# Mutating a nanobody against a DUF3572 domain-containing protein

The target was a DUF3572 domain-containing protein from an unclassified Loktanella.

Target sequence: MTPEYAEIIALQALAHVVADQDLSAAFMGPNGLSAGDMRAGATDPAFLAALLEFLCQRDDWVMAFCDAHGHAYEVPMQARYSLPGNEEVSWT

Starting nanobody, numbered sequentially rather than by an antibody scheme: QVQLQESGGGLVQAGGSLRLSCVASGRIDSMTLLVWFRQAPGKERKFVAAIWRDNTAYAESVKGRFTISRDNAKNTVHLQMNSLKPEDTAVYYCHSINFPPFLFYWGKGTQVTVSS

Co-folded model of the target and the binder:
């Protein structure tokens, strides 16, 4: 998928995680994140990639997100690896 | 509470055009993600197009035929659908997310039917 589409999936995931009390606690607590960090993360591709990686840790979290936002279950993982900054390309 | 209302659906012949509109009861600005989804009978809901800040994205099946745009002054997002095909037949849903307060909303949908 394109990086632009991947960003949209990640933004939906961010809103989904923030709206769910259990998911937000599970993501924010161990990572030492504030509400301000979550707001700032909406414009940070590395943060969005980390959020998608978190969501993809459990199949039930992925399925709930995909069902709520109308995506096939493979979409969040595809988005995670399509975001800018996940590609390591050496240039000379 | 934001409400989303789609309009502009209908019956059109293959090769024709339609322009969908979605009006939000609340404010739309540059920190609002706006998405069109569609759901064909007996199928899962699928992504069509989105607009976020200065960026747009499209499903491969609609690239070059569909254009998403927004008018923040009118709290409206549009989907211009050209070169319509029978496989574009679906209920089209508008979806929005504001950042902040991280709330998301869905419209009720508008039917698009493309006859061969």
């Amino acid at each position: 998928m394109t990086p632009e589409y991947a960003e949209i999936i990640a933004l939906q995931a961010l809103a989904h995680v923030v709206a769910d009390q259990d998911l937000s606690a599970a993501f924010m607590g161990p990572n030492g994140l504030s509400a301000g960090d979550m707001r700032a993360g909406a414009t940070d591709p590395a943060f969005l990639a980390a959020l998608l990686e978190f969501l993809c840790q459990r199949d039930d979290w992925v399925m709930a997100f995909c069902d709520a936002h109308g995506h096939a279950y493979e979409v969040p993982m595809q988005a995670r690896y399509s975001l800018p900054g996940n590609e390591e390309v050496s240039w000379t | 509470q934001v409400q989303l209302q789609e309009s502009g659906g209908g019956l059109v012949q293959a090769g024709g055009s339609l322009r969908l509109s979605c009006v939000a009861s609340g404010r739309i600005d540059s920190m609002t993600l706006l998405v069109w989804f569609r759901q064909a009978p007996g199928k899962e809901r699928k992504f069509v197009a989105a607009i976020w800040r200065d960026n747009t994205a499209y499903a491969e099946s609609v690239k070059g035929r569909f254009t998403i745009s927004r008018d923040n002054a009118k709290n409206t997002v549009h989907l211009q659908m050209n070169s319509l095909k029978p496989e574009d037949t679906a209920v089209y849903y508008c979806h929005s997310i504001n950042f902040p307060p991280f709330l998301f909303y869905w419209g009720k949908g508008t039917q698009v039917t493309v006859s061969s």

Nothing here was measured in an experiment: all structures and effects on binding were predicted by computation.

Round 1. Mutating the binder's alanine 57 to glycine, phenylalanine 99 to asparagine and phenylalanine 102 to tyrosine was expected to hurt greatly relative to the starting design. In CDR2, Ala57 had rested against the target's Tyr5. In CDR3, Phe99 had covered target Leu11, Leu14, Ala15 and Ala42, while Phe102 lay against target Leu14, Val18, Met38 and Arg39. The variant could not be placed reliably, so its contacts were unknown. Polar groups plausibly suited this largely nonpolar surface poorly, but no single mutation could be blamed.

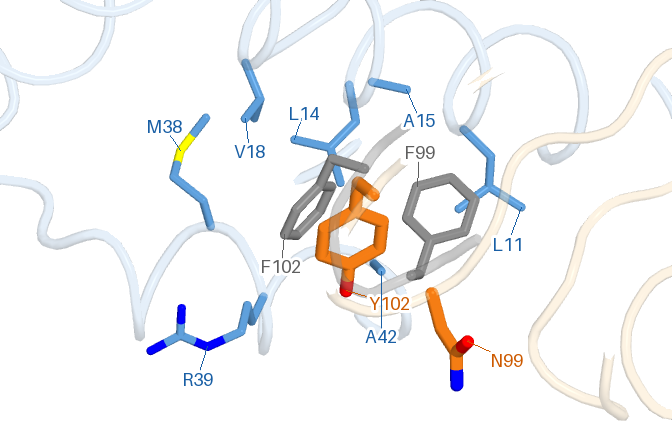
Phenylalanine 102 to tyrosine and phenylalanine 99 to asparagine, overlaid on the earlier pose, with old side chains gray, new ones orange and target Leu11, Leu14, Ala15, Val18, Met38, Arg39 and Ala42 blue. Only one of the repeated predictions is pictured each time, with dashes for its possible hydrogen bonds; the discussion ignores those that don't recur across predictions.

Round 2. Changing methionine 31 to valine in CDR1 was expected to hurt, and the starting design stayed. Met31 had leaned on the target's Thr43, whereas the valine variant had no dependable placement. A shorter, branched side chain might have altered the loop's reach or shape, though there were no new contacts to check this against.

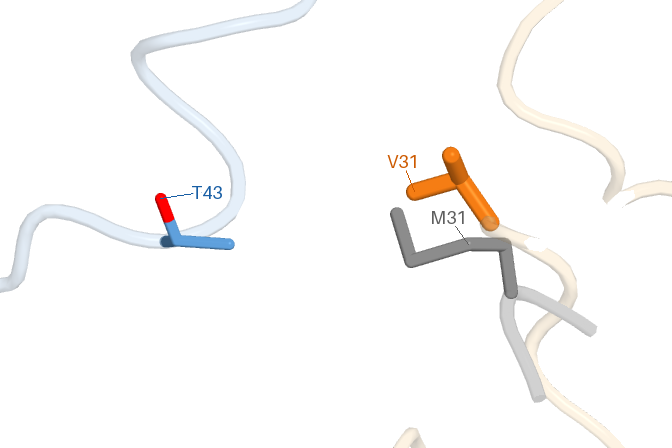
Methionine 31 to valine, with target Thr43.

Round 3. The CDR3 mutation phenylalanine 104 to glutamate was expected to help greatly, giving a new best design so far. Phe104 had only grazed the target's Ala19, and Glu104 made similarly faint contact with target Ala15, His16 and His69. The clearer change was in the binder's framework, where Lys46 settled against target Gly70 and Phe47 formed a hydrogen bond with that glycine, backbone to backbone. Replacing an underused hydrophobic ring may have let the nanobody seat itself better.

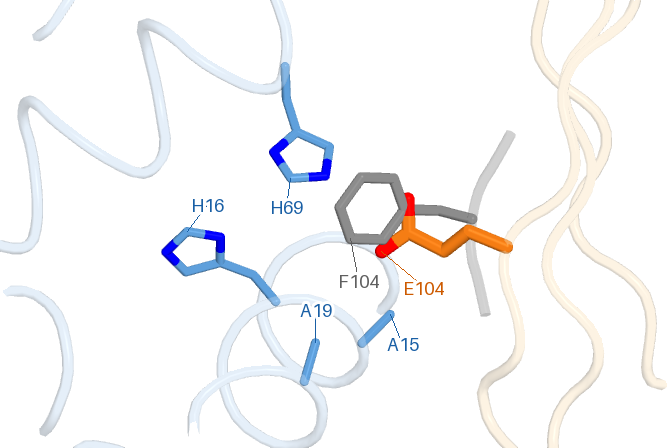
Phenylalanine 104 to glutamate, with target Ala15, His16, Ala19 and His69.

Round 4. Together, tryptophan 52 to tyrosine, tyrosine 58 to isoleucine and glutamate 104 to tryptophan were expected to hurt, and were dropped. In CDR2, Trp52 had lain against target Glu7, Ile8 and Leu11, hydrogen bonding to the glutamate. Tyr52 kept only the leucine and bonded to the backbone of target Ala42, while Ile58 lost a faint contact with target Tyr5. Trp104 pressed on target Ala15, His16, Ala19 and His69, and the binder's Arg53 and Ile97 also gained contacts, but the framework lost its hold on target Gly70 and His71. That loss may have outweighed the added packing.

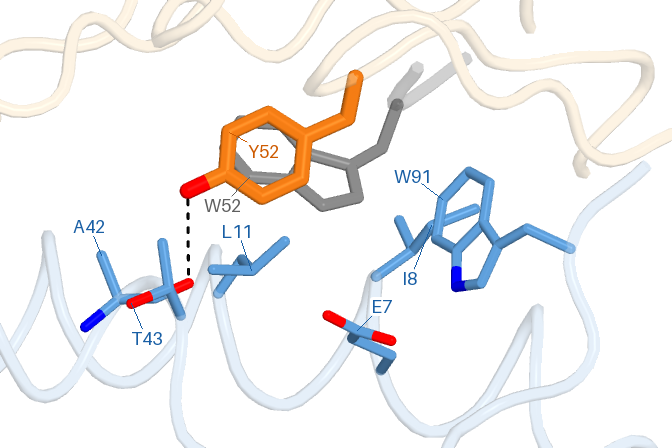
Tryptophan 52 to tyrosine, with target Glu7, Ile8, Leu11, Ala42, Thr43 and Trp91.

Round 5. The combination of tryptophan 52 to aspartate, tyrosine 58 to lysine and phenylalanine 99 to tyrosine was expected to hurt badly, and was discarded. Neither Asp52 nor Lys58 held a lasting contact, and Tyr99 retained only target Ala42 from the patch Phe99 had covered. The nanobody shifted, making new framework contacts from target Gly70 to Ala72 while losing others at target Ile8, Thr43 and His69. Repulsion between Asp52 and target Glu7, or the cost of burying a hydroxyl at binder position 99, could have contributed.

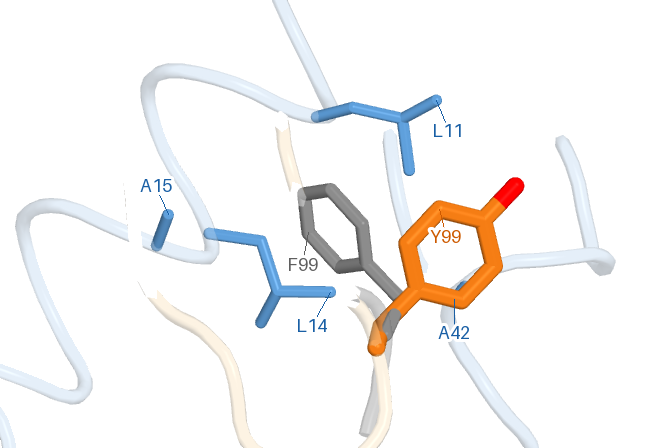
Phenylalanine 99 to tyrosine, with target Leu11, Leu14, Ala15 and Ala42.

Round 6. Mutating methionine 31 to arginine, tryptophan 52 to phenylalanine and alanine 57 to glycine was expected to help, and all three were carried forward. Arg31 gave up the methionine's contact with target Thr43. Phe52 kept target Leu11 but lost target Glu7 and Ile8, and Gly57 merely brushed target Tyr5 and Ile8, where alanine had packed. These thinner contacts did not explain the gain. Gly57 was evidently acceptable here, however, which pointed suspicion for round 1 toward the CDR3 mutations.

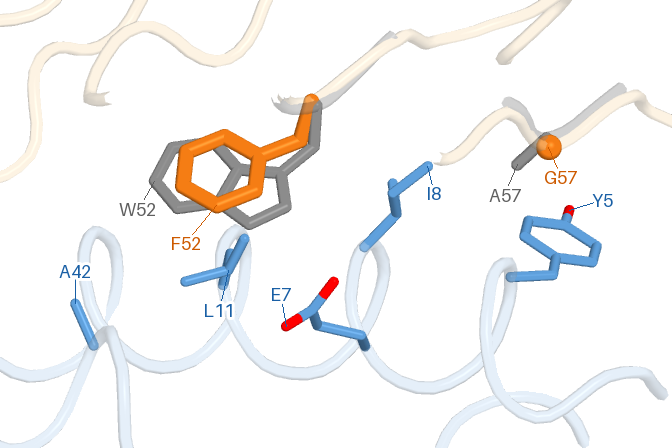
Tryptophan 52 to phenylalanine and alanine 57 to glycine, with target Tyr5, Glu7, Ile8, Leu11 and Ala42.

Round 7. Isoleucine 28 to leucine, asparagine 55 to lysine and proline 100 to leucine were jointly expected to help, and entered the best design so far. In CDR2, Asn55 had touched target Glu4 and hydrogen bonded to target Glu7. Lys55 lay along both and formed a salt bridge with the latter. Binder position 28 stayed out of contact, and Leu100 met target Arg39 as the proline had. A positive charge beside two glutamates was the likeliest explanation, although the lysine was not tested alone.

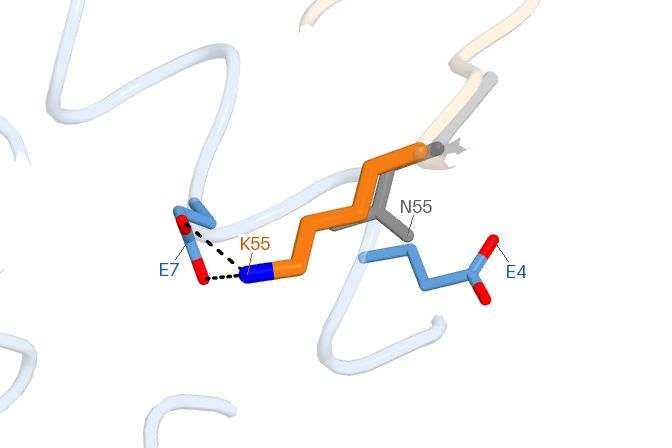
Asparagine 55 to lysine, with target Glu4 and Glu7.

Round 8. Changing leucine 34 to methionine, phenylalanine 99 to leucine and glutamate 104 to glutamine was expected to hurt severely, so none was kept. Binder position 34 engaged the target in neither form, and Gln104 made only glancing contacts where the glutamate by now had no steady ones. Leu99 just skimmed target Leu11, Arg39 and Ala42, in place of the ring's firm packing, although binder Ile97 gained target Gln12. This suggested, without isolating it, that position 99 needed phenylalanine's size and shape as well as its hydrophobicity.

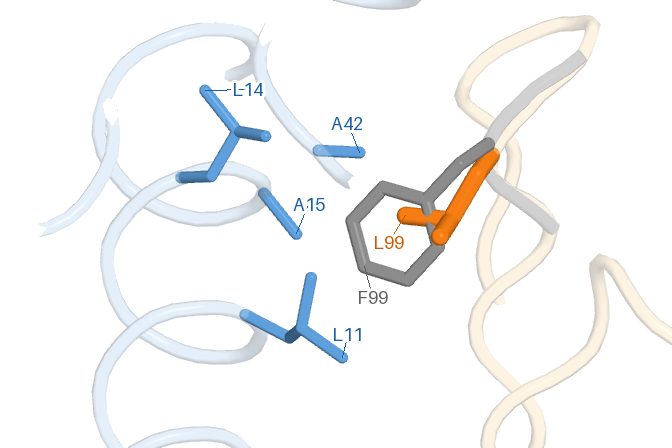
Phenylalanine 99 to leucine, with target Leu11, Leu14, Ala15 and Ala42.

Round 9. In CDR1, serine 30 to aspartate was expected to make little difference, and the serine stayed. Neither side chain held on to the target, which probably explained why the added charge was tolerated.

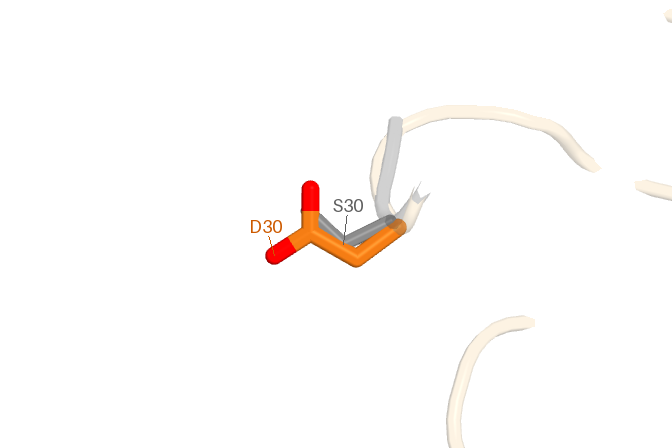
Serine 30 to aspartate, with no target residue near enough to draw.

Round 10. On its own, phenylalanine 52 to glycine was expected to hurt greatly, and was rejected. Phe52 had rested on the target's Leu11, and without its side chain no reliable binding arrangement emerged. Glycine presumably left that leucine uncovered and may also have loosened CDR2.

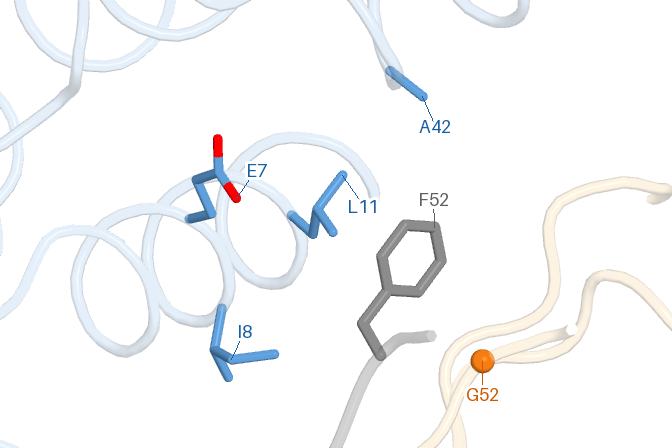
Phenylalanine 52 to glycine, with target Glu7, Ile8, Leu11 and Ala42.

Round 11. Mutating aspartate 54 to threonine in CDR2 was expected neither to help nor to hurt, and was not adopted. Asp54 had lightly touched the target's Glu4, while Thr54 made no lasting contact. Any repulsion between the two acids was apparently too weak to matter.

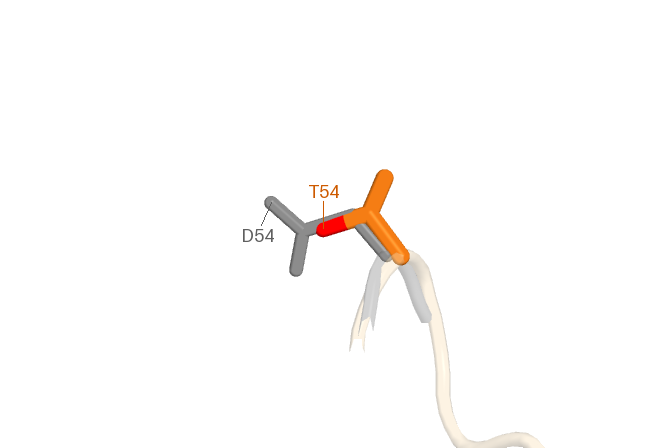
Aspartate 54 to threonine, with no target residue close enough to show.

Round 12. Aspartate 29 to histidine, asparagine 98 to aspartate and leucine 103 to glutamate were expected to leave binding about the same, and were set aside. These CDR1 and CDR3 positions had no stable contact before or after. Binder Phe99 lost its contact with target Ala15, at no evident overall cost.

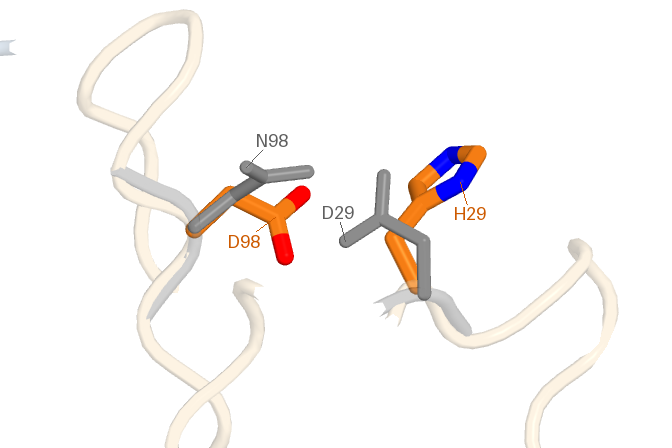
Aspartate 29 to histidine and asparagine 98 to aspartate, with no target residue within drawing range.

Round 13. Introducing leucine 33 to tryptophan, glycine 57 to tryptophan and alanine 59 to phenylalanine was expected to hurt badly, and the best design so far stood. Leu33 in CDR1 had fitted against target Ile8 and Leu11, while Gly57 and Ala59 sat just within reach of target Tyr5. The variant could not be positioned with confidence. Three large rings probably crowded a closely fitting surface, though their separate effects were unknown.

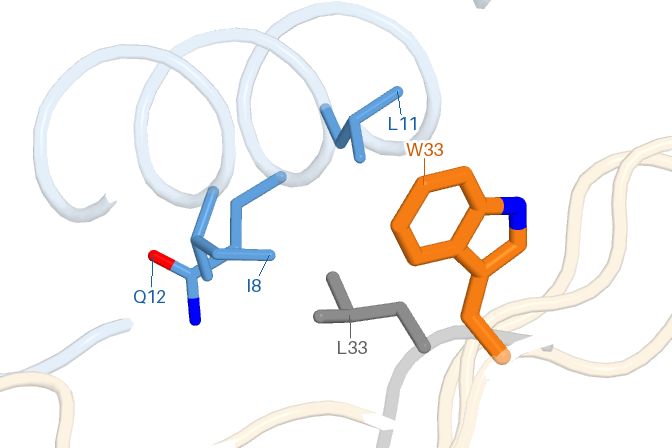
Leucine 33 to tryptophan, with target Ile8, Leu11 and Gln12.

Round 14. With phenylalanine 52 to isoleucine, binding was expected to stay much the same, and Phe52 remained. Isoleucine preserved the contact with target Leu11. Elsewhere, binder Arg53 gained a salt bridge to target Glu7, and binder Phe99 lost target Ala15. Set beside the glycine result, this suggested that position 52 needed nonpolar bulk but not necessarily a ring.

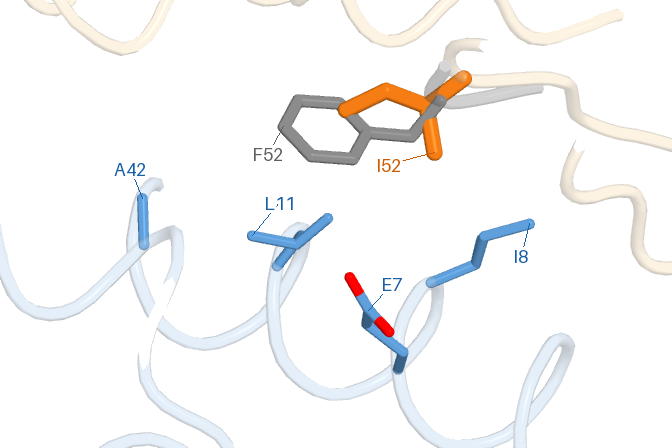
Phenylalanine 52 to isoleucine, with target Glu7, Ile8, Leu11 and Ala42.

Round 15. The single mutation proline 101 to threonine in CDR3 was expected to help, and was carried forward. Neither residue held a steady contact itself, but its neighbors changed: Phe102 gained target Ala15, and Leu100 left target Arg39. Removing proline's backbone constraint may have let the loop settle Phe102 more fully onto the nonpolar patch.

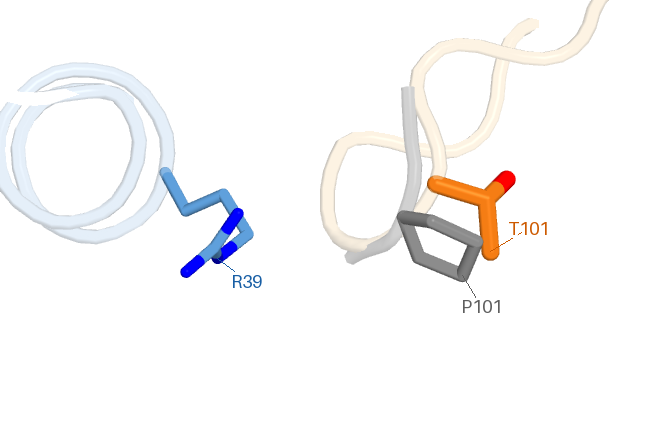
Proline 101 to threonine, with target Arg39.

Round 16. Changing phenylalanine 102 to valine was expected to hurt, so the ring stayed. Phe102 had spanned target Leu14, Ala15, Val18, Met38 and Arg39, of which valine reached only Val18 and Arg39. Binder Arg31 lost a contact it had by then made with target Thr43, and binder Leu33 moved from target Ile8 to Leu11 and Gln12. Valine was hydrophobic but seemingly too small for the site.

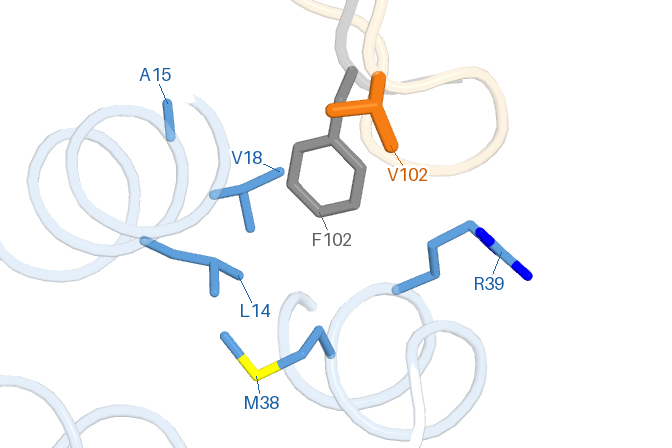
Phenylalanine 102 to valine, with target Leu14, Ala15, Val18, Met38 and Arg39.

Round 17. Tyrosine 58 to leucine in CDR2 was expected to be roughly neutral, and was not kept. Both side chains only brushed the target's Tyr5, so the ring probably contributed little.

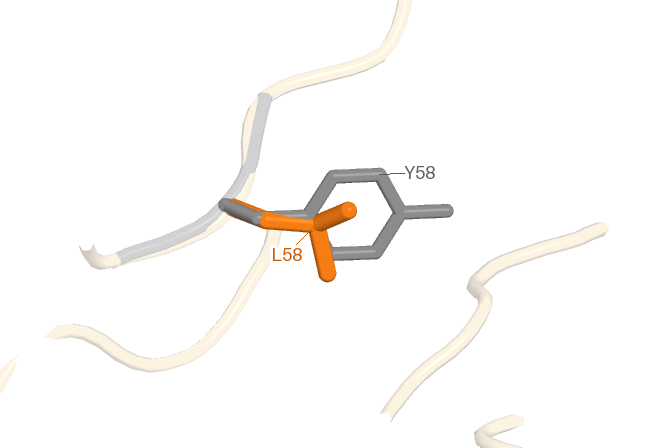
Tyrosine 58 to leucine, with no target residue near enough to appear.

The best design overall came from round 15. It carried Leu28, Arg31, Phe52, Lys55, Gly57, Leu100, Thr101 and Glu104, had a confidently modelled interface, and was predicted to bind far better than the starting nanobody.

Final sequence: QVQLQESGGGLVQAGGSLRLSCVASGRLDSRTLLVWFRQAPGKERKFVAAIFRDKTGYAESVKGRFTISRDNAKNTVHLQMNSLKPEDTAVYYCHSINFLTFLEYWGKGTQVTVSS

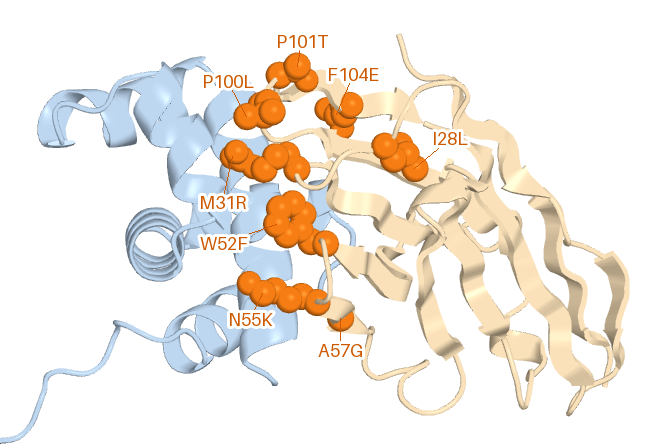
The whole final complex, with the target pale blue, the binder pale orange and side chains that differ from the start as orange spheres.

The predictions favored a binder that covered the nonpolar faces of the target's helices. Binder Phe99 lay on target Leu11, Leu14, Ala15 and Ala42, and binder Phe102 on target Leu14, Ala15, Val18, Met38 and Arg39. Every variant that replaced either ring fared worse, though only position 102 was tested alone. Binder position 52 called for a substantial hydrophobic side chain, such as phenylalanine or isoleucine, against target Leu11. Binder Leu33 and Ala50 on target Ile8, and binder Ile97 on target Ala15, completed this core.

Around the core, the favored design paired Lys55 with target Glu4 and Glu7, and placed Arg31 against target Thr43 with a hydrogen bond to the backbone of target Arg39. Its framework residues Phe37, Lys46 and Phe47 held the target from His69 to His71. Glutamate at binder position 104 and threonine at 101 were each preferred, apparently for indirect effects on the fit. The predictions argued against smaller or more polar residues at binder positions 99 and 102, against removing the side chain at 52, and against placing large rings at 33, 57 and 59 together.